The target is a DUF427 domain-containing protein from Basidiomycota.

Target sequence: MPSARASSNGTVIAESHDTIIVEGNHYFPPESVNKDVIRPSAKDTHTVCPWKGTASYDDIVMPGSVISDAAWYYPEPKAKATNIKNHLAFYKNKVQVQDL

Starting antibody Fv, with heavy (HC) and light (LC) chains each numbered sequentially: VH: QVQLQQSGPRLVRPSQTLSLTCAISGDSISSKSIEWSWIRQSPSRGLEWLGRTSYYEEFDNDYAVSVKSRITVNPDTSRNQFTLQLNSVTPEDTALYYCARFYNMPPALPEDRGYWGQGTLVTVSS VL: QSALTQPASVSGSPGQSITISCTGTSSDGVKLIAVSWYQQHPDKAPKVLLYEVSKRASGVSSRFSGSKSGNTASLTISGLQAEDQADYHCSSLGSWDLMVFGGGTKLTVL

Predicted starting complex, target first:
């Protein structure tokens, strides 16, 4: 089972031993995410994948720090992506993602 | 670098089928999660997205409601191209037709946000 | 008949700033999602300027900026130059994650 940790400036954002890897990205189960530092994208950012559906974005907000559009997830995925519904993936240039 | 080269007839008679081809270089039509689209442009309607084909384990197609009863987009992996077929055309289908490659999902680089073919002006006239 | 409403034309003088609006058809709930802006010079295919509302495509000048408020997205061009004279198109998602375009705006640089 894929295992990973997402962190920023020493704060663990998510950690799981049950991630799903799709197109080279770890998708973290929603229960593994530190929701205290996650907020909906202030820009209301969305992108579209033809087979996964429409992605919604989250910001990472910590004291003195906002990382805009740092993560994405699929709240209403198309049929072939139902396994990653509401799983959170992170931009590796904005968040440190370590394989465990 | 990705390039899209269009071909096909420029004059089609009413009630017949409009057929255009878009040849891909610098990428594969089977690249996952890429939207391979047809778009047309006319003075009366502006830009109008018609439909797409995309690959993940198999090709899947989506079409605009306005044309979905008449349109087919066919991928061809052996020739690395995709075609537009629009049946039962009328003079209102006269337009400049483009194929395009879109990749709008993370983590995409800014340059992956669109490549367009050169355009093919198709006239529907008797 | 376009799902997105843009002004048919706008004009400005070199060095000025101009803004082009793109508004969703409000009565049927077309929400502006994943807004992109395209520049089209005569006899050329459209070229992406902005995506995801405000992000600039590679090689696009910082004179081009984008924003969204409610059901209206805006493209702003500052420091207007003669080569900015072109047609400008917005796009968004429509129903079922399908792409829709605005009617286009012709920018004239006087």
């Amino acid at each position: 089972m894929p295992s990973a940790r997402a962190s920023s400036n020493g704060t663990v954002i998510a950690e799981s031993h049950d991630t799903i890897i799709v197109e080279g990205n770890h998708y973290f189960p929603p229960e593994s995410v530190n929701k205290d530092v996650i907020r909906p994208s202030a820009k209301d950012t969305h992108t579209v994948c033809p087979w996964k559906g429409t992605a919604s974005y989250d910001d990472i907000v910590m004291p003195g720090s906002v990382i805009s559009d740092a993560a994405w997830y699929y709240p209403e995925p198309k049929a072939k992506a139902t396994n990653i519904k509401n799983h959170l993936a992170f931009y590796k240039n904005k968040v440190q993602v370590q394989d465990l | 670098q990705v390039q899209l080269q269009q071909s096909g007839p420029r004059l089609v008679r009413p009630s017949q089928t409009l057929s255009l081809t878009c040849a891909i270089s610098g990428d594969s039509i089977s690249s996952k999660s890429i939207e391979w689209s047809w778009i047309r442009q006319s003075p009366s309607r502006g830009l109008e997205w018609l439909g797409r084909t995309s690959y993940y384990e198999e090709f899947d197609n989506d079409y605009a409601v306005s044309v979905k009863s008449r349109i087919t987009v066919n991928p061809d992996t052996s020739r690395n191209q995709f075609t537009l077929q629009l049946n039962s055309v009328t003079p209102e289908d006269t337009a400049l037709y483009y194929c395009a490659r879109f990749y709008n999902m993370p983590p995409a680089l800014p340059e992956d946000r669109g490549y367009w073919g050169q355009g093919t002006l198709v006239t529907v006239s008797s | 008949q376009s799902a997105l409403t843009q002004p048919a034309s706008v004009s400005g003088s070199p060095g000025q700033s101009i803004t082009i609006s793109c508004t969703g058809t409000s009565s049927d709930g077309v929400k502006l999602i994943a807004v992109s802006w395209y520049q089209q010079h005569p006899d050329k295919a459209p070229k992406v300027l902005l995506y995801e509302v405000s992000k600039r495509a590679s090689g696009v000048s910082s004179r081009f900026s984008g924003s969204k408020s409610g059901n209206t997205a805006s493209l702003t061009i500052s420091g207007l130059q003669a080569e900015d004279q072109a047609d400008y198109h917005c796009s968004s998602l429509g129903s079922w994650d399908l792409m829709v375009f605005g009617g286009g705006t012709k920018l004239t640089v006087l």

The structures and binding effects here are model predictions, so experiments might show something different.

The first step tests HC Tyr56 to Arg in CDR-H2, and the variant is predicted to bind less strongly than the starting design, our initial reference. The tyrosine rests against target Trp51 and makes a backbone hydrogen bond with target Lys80. The arginine variant cannot be placed reliably, so we can only infer that a flexible cation is a poor substitute for a ring between a tryptophan and a lysine. Tyr56 stays.

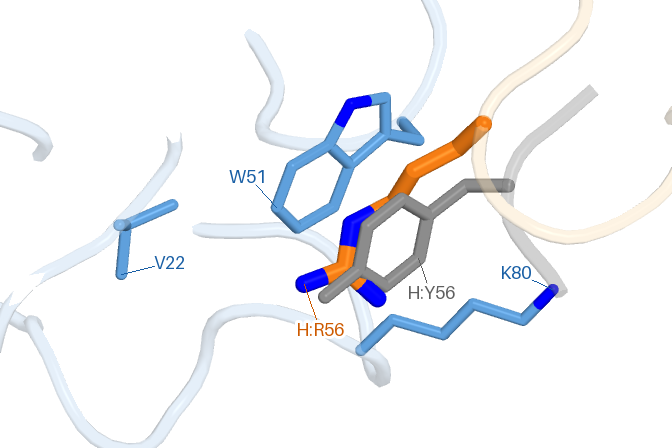
HC Tyr56 to Arg, with the old side chain in gray, the new one in orange, and target Val22, Trp51 and Lys80 in blue. The close-ups each come from a single predicted structure, whose polar contacts are dashed; only those that persist from model to model count as bonds in the text.

With LC Leu93 to Phe in CDR-L3, the binder is predicted to bind far more strongly than the reference. The leucine touches target Val48 and Thr54, while the phenylalanine concentrates on Val48. Nearby, LC Asp97 gains contact with target Val48 and Lys78, and HC Asp62 loses its salt bridge to that lysine. The larger ring may fit the valine better and help seat the loop. This variant becomes the reference.

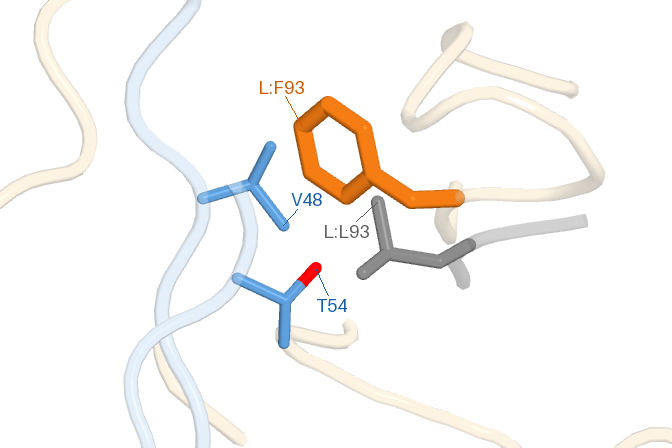
LC Leu93 to Phe beside target Val48 and Thr54.

The computed outcome of HC Asn104 to Tyr in CDR-H3 is essentially no change. The asparagine only grazes target Thr47 and Val48, whereas the tyrosine lies across target Cys49, Pro50 and Trp51. However, HC Ser33 loses its hydrogen bonds to target Glu23 and Trp51, and LC Lys68 its salt bridge to target Asp44. The gains and losses plausibly cancel, and Asn104 is retained.

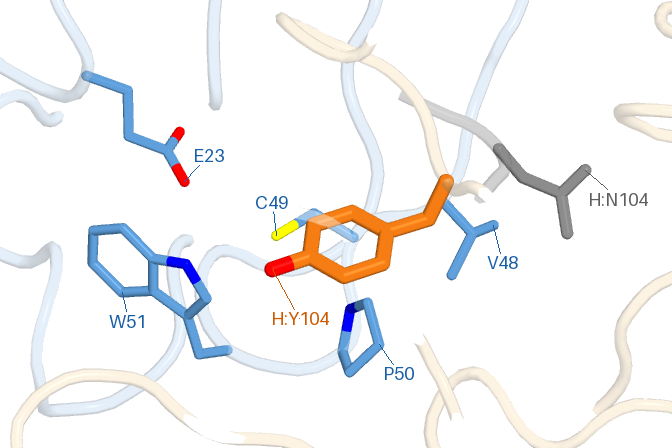
HC Asn104 to Tyr with target Glu23, Val48, Cys49, Pro50 and Trp51.

If you change LC Ile33 to Leu in CDR-L1, predicted binding goes down. Both isomers sit against target His46, and HC Tyr56 even gains contact with target Glu23, so the contacts do not explain the loss. The reference keeps its isoleucine.

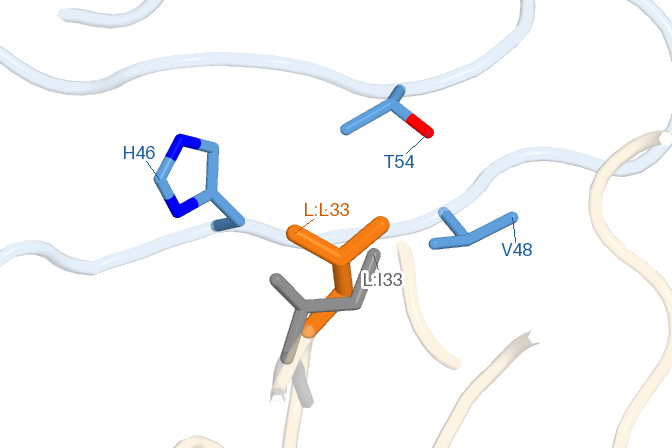
LC Ile33 to Leu near target His46, Val48 and Thr54.

HC Tyr55 to Trp in CDR-H2 is expected to leave the binder holding the target about as tightly as before. Neither ring makes a lasting contact with the target, so the extra aromatic surface presumably has nothing to work against. The replacement is not carried forward.

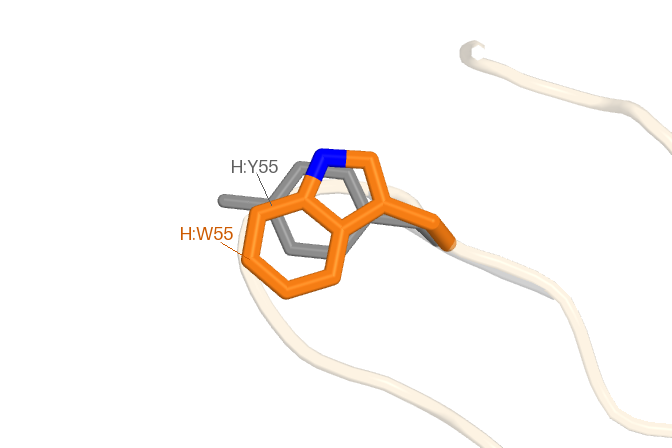
HC Tyr55 to Trp, with no target residue close enough to be drawn.

The next step assesses LC Ala34 to Gly in CDR-L1, and the variant is modelled as binding less strongly than the reference. The alanine brushes target His46 and Thr47, while the glycine forms a main-chain hydrogen bond with the backbone of His46. Removing the side chain may loosen the loop at a cost that this bond cannot repay. Ala34 stays.

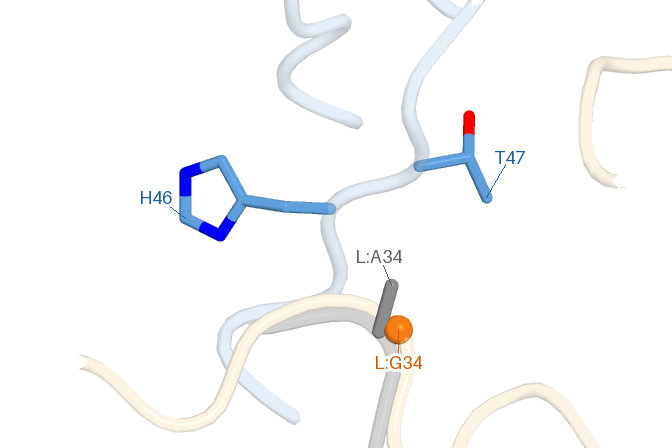
LC Ala34 to Gly beside target His46 and Thr47.

With HC Ser54 to Tyr in CDR-H2, the binder is predicted to bind more strongly than the reference. The serine reaches only target Pro50, but the tyrosine covers Trp51 too, and proline and tryptophan both make good partners for an aromatic ring. HC Glu35 now meets target Pro50, HC Tyr56 meets target Glu23, and LC Ile33 meets target Val48.

HC Arg52 also no longer sits near the like charge of target Lys78. Together these gains seem to outweigh losing the backbone hydrogen bond between HC Tyr56 and target Lys80 and the salt bridge between LC Lys68 and target Asp44. HC Tyr54 joins LC Phe93 in the reference.

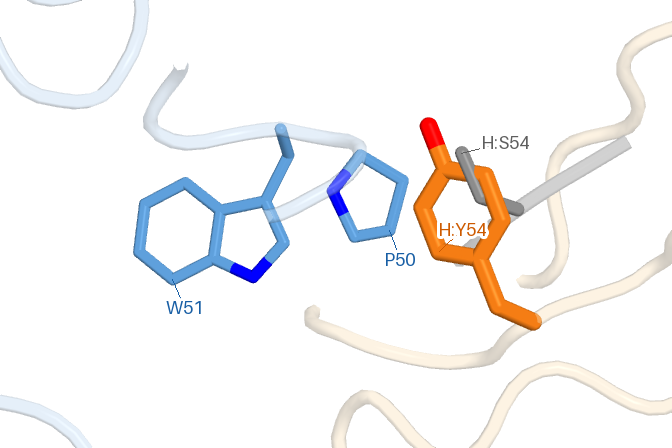
HC Ser54 to Tyr with target Pro50 and Trp51.

For HC Glu35 to Phe in CDR-H1, the computed outcome is a large loss of binding. The phenylalanine keeps the glutamate's contact with target Pro50 and adds Val48, and backbone hydrogen bonds form elsewhere. But HC Arg52 leaves Pro50 and again lies near target Lys78, HC Tyr56 parts from target Glu23, and LC Lys55 loses a salt bridge to target Asp69. The bulky ring may disturb its neighbours, and the missing acid may have helped to hold Arg52 in place. Glu35 is retained.

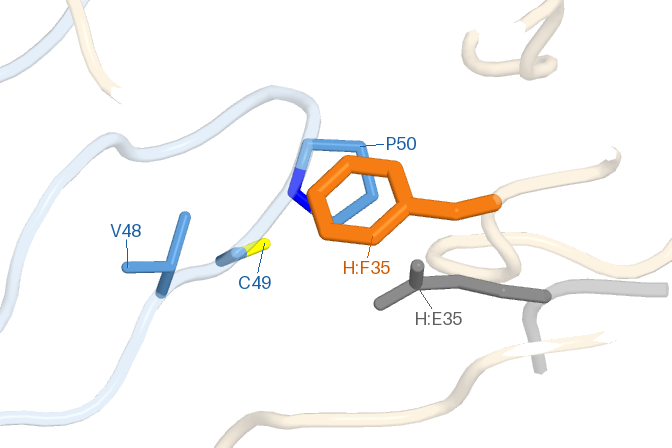
HC Glu35 to Phe near target Val48, Cys49 and Pro50.

If you change LC Ser54 to Asp in CDR-L2, predicted binding stays about where it is. The serine hardly reaches target Lys43, while the aspartate lies against it and forms a salt bridge. Such a pair often gains little more than it pays to shed water, which may be the case here. The reference is unchanged.

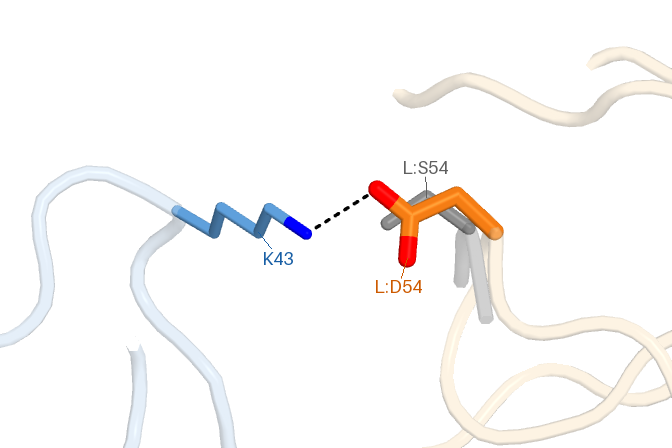
LC Ser54 to Asp beside target Lys43.

HC Pro107 to Thr in CDR-H3 is expected to leave the binder holding the target less tightly. The proline nestles against target Trp72 and Tyr91, whereas the threonine only skims Tyr91. HC Met105 shifts from target Cys49 to Glu23, HC Ser33 loses its hydrogen bond to target Trp51, and HC Arg52 comes close to target Lys78. This suggests that the proline shapes the loop as well as touching the target, and it stays.

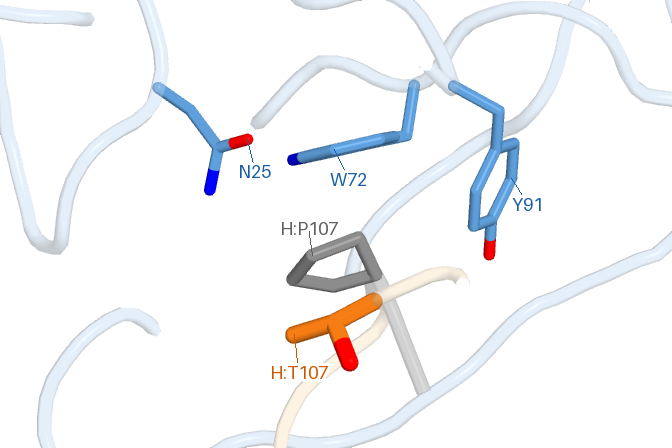
HC Pro107 to Thr with target Asn25, Trp72 and Tyr91.

When HC Lys32 to Ser in CDR-H1 is assessed, the variant is predicted to bind more strongly than the reference. Despite its complementary charge, the lysine makes only glancing contact with target Glu23. The serine sits against that glutamate and hydrogen bonds to it, probably because a short hydroxyl is easier to hold in position than a long, mobile amine. Ser32 is carried into the reference.

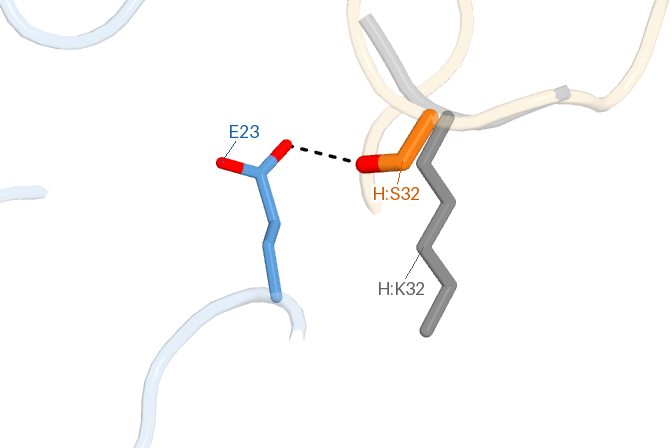
HC Lys32 to Ser beside target Glu23.

With LC Ile33 to Arg, the binder is computed to bind about as strongly as the reference. The arginine preserves the isoleucine's contacts with target His46 and Val48 and extends to a hydrogen bond with target Thr54. Meanwhile LC Glu52 loses touch with target Thr45 but escapes the like charge of target Asp69. The cost of ordering a long side chain may absorb any net gain, and Ile33 remains.

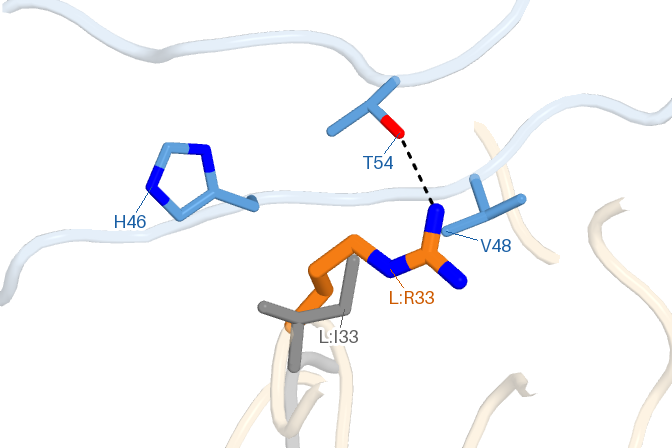
LC Ile33 to Arg with target His46, Val48 and Thr54.

The predicted result of HC Asn104 to Pro is a large loss of binding. The proline lies against target Cys49 and Pro50, where the asparagine scarcely engages the target, and CDR-L3 gains hydrogen bonds. Yet HC Glu35 comes away from target Pro50, HC Pro107 from target Tyr91, and LC Glu52 from target Thr45, while HC Arg52 nears target Lys78. Since tyrosine is tolerated here in an earlier reference, proline's constrained backbone is a likelier cause than size. Asn104 stays.

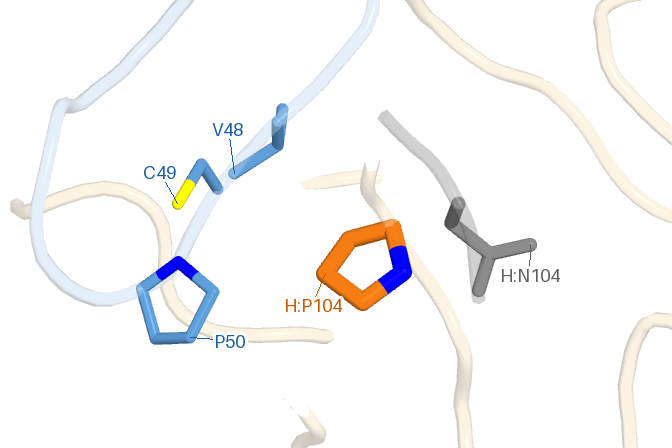
HC Asn104 to Pro near target Val48, Cys49 and Pro50.

If you change LC Ala34 to Thr, modelled binding holds roughly steady. The threonine turns a faint contact into a hydrogen bond to the backbone of target His46. Neither glycine nor threonine improves the prediction by bonding to this residue, so having a small side chain may matter more than the bond. The reference keeps alanine.

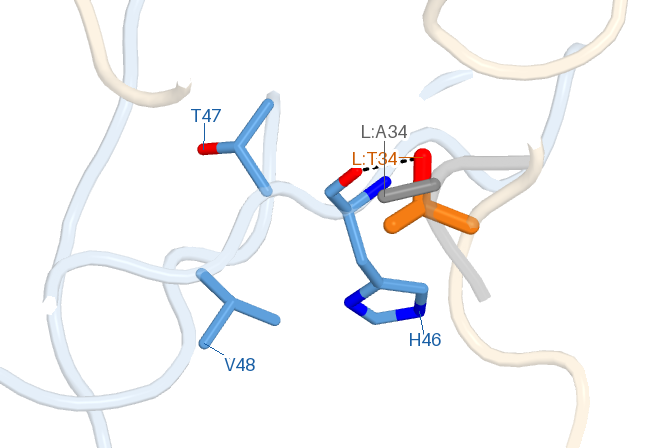
LC Ala34 to Thr with target His46, Thr47 and Val48.

HC Pro107 to Val is expected to leave the binder holding the target far less tightly. The valine still touches target Trp72 and Tyr91, and HC Tyr56 regains target Lys80. As with threonine, however, HC Met105 leaves target Cys49, HC Ser33 loses its bond to target Trp51, and HC Arg52 approaches target Lys78. HC Glu35 also parts from target Pro50. Hydrophobic contact apparently cannot stand in for proline's backbone geometry, and Pro107 is retained.

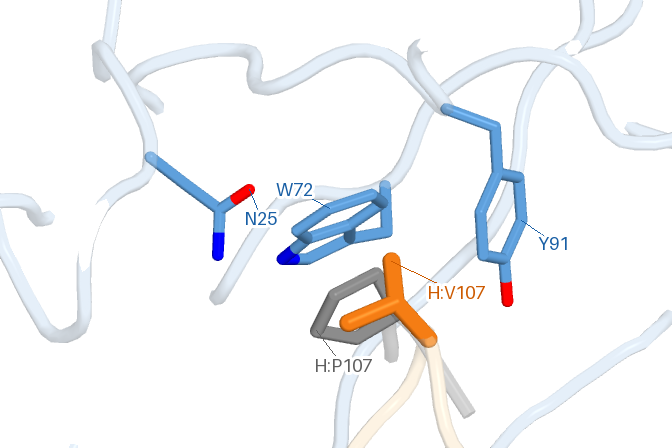
HC Pro107 to Val with target Asn25, Trp72 and Tyr91.

This step assesses LC Glu52 to Asn in CDR-L2, and the variant is predicted to bind less strongly than the reference. The glutamate lies along target Thr45 and Thr47, although near the like charge of Asp69. The shorter asparagine removes that repulsion but only brushes target His46 and Thr47. LC Asp97 gains contacts, while HC Ser32 fits less closely against target Glu23 and HC Pro107 leaves target Trp72. Reach seems to matter more here than charge relief, and Glu52 stays.

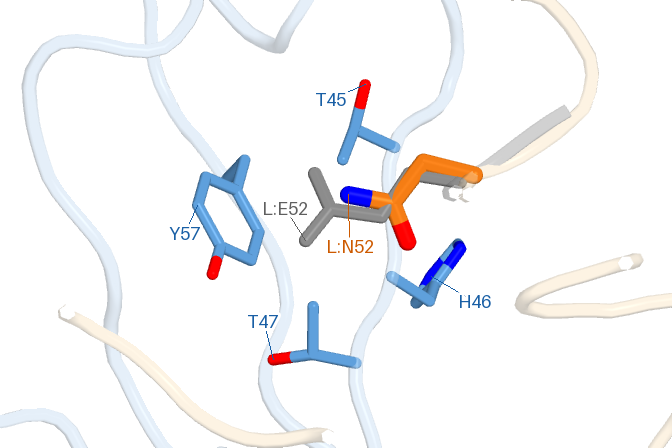
LC Glu52 to Asn near target Thr45, His46, Thr47 and Tyr57.

The best design of the series combines LC Leu93 to Phe, HC Ser54 to Tyr and HC Lys32 to Ser. It is predicted to bind far more strongly than the start, with a confidently modelled interface.

Final sequence: VH: QVQLQQSGPRLVRPSQTLSLTCAISGDSISSSSIEWSWIRQSPSRGLEWLGRTYYYEEFDNDYAVSVKSRITVNPDTSRNQFTLQLNSVTPEDTALYYCARFYNMPPALPEDRGYWGQGTLVTVSS VL: QSALTQPASVSGSPGQSITISCTGTSSDGVKLIAVSWYQQHPDKAPKVLLYEVSKRASGVSSRFSGSKSGNTASLTISGLQAEDQADYHCSSFGSWDLMVFGGGTKLTVL

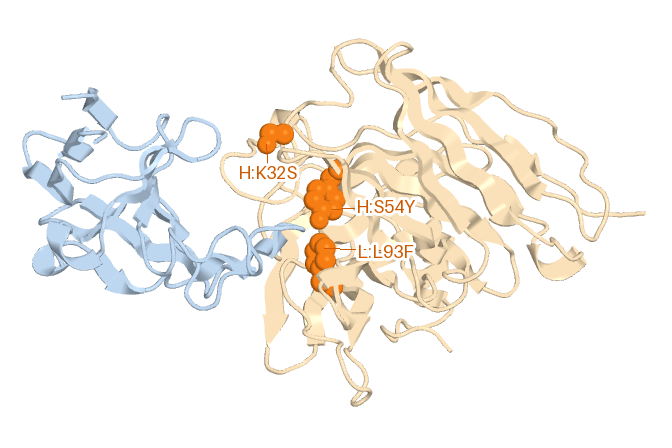
The whole final complex, with the target in pale blue, the binder in pale orange, and side chains that differ from the start as orange spheres.

For this target, the predictions favor aromatic rings along the stretch from Val48 to Trp51: LC Phe93 against Val48, HC Tyr54 over Pro50 and Trp51, and HC Tyr56 beside Trp51. They favor small hydroxyls at HC 32 and 33 for target Glu23, and proline at HC 107, which with HC Pro106 meets the target's aromatic patch of Tyr57, Trp72 and Tyr91. The glutamates at HC 35 and LC 52 are worth keeping. LC 33 accepts isoleucine or arginine better than leucine, and LC 34 accepts alanine or threonine better than glycine.

The predictions argue against a bulky ring at HC 35, arginine at HC 56 and proline at HC 104. Several weaker variants also bring HC Arg52 close to target Lys78, though none isolates that as the cause. An added salt bridge or hydrogen bond often brings no predicted gain, so each new contact is best judged alongside what happens to the rest of the interface.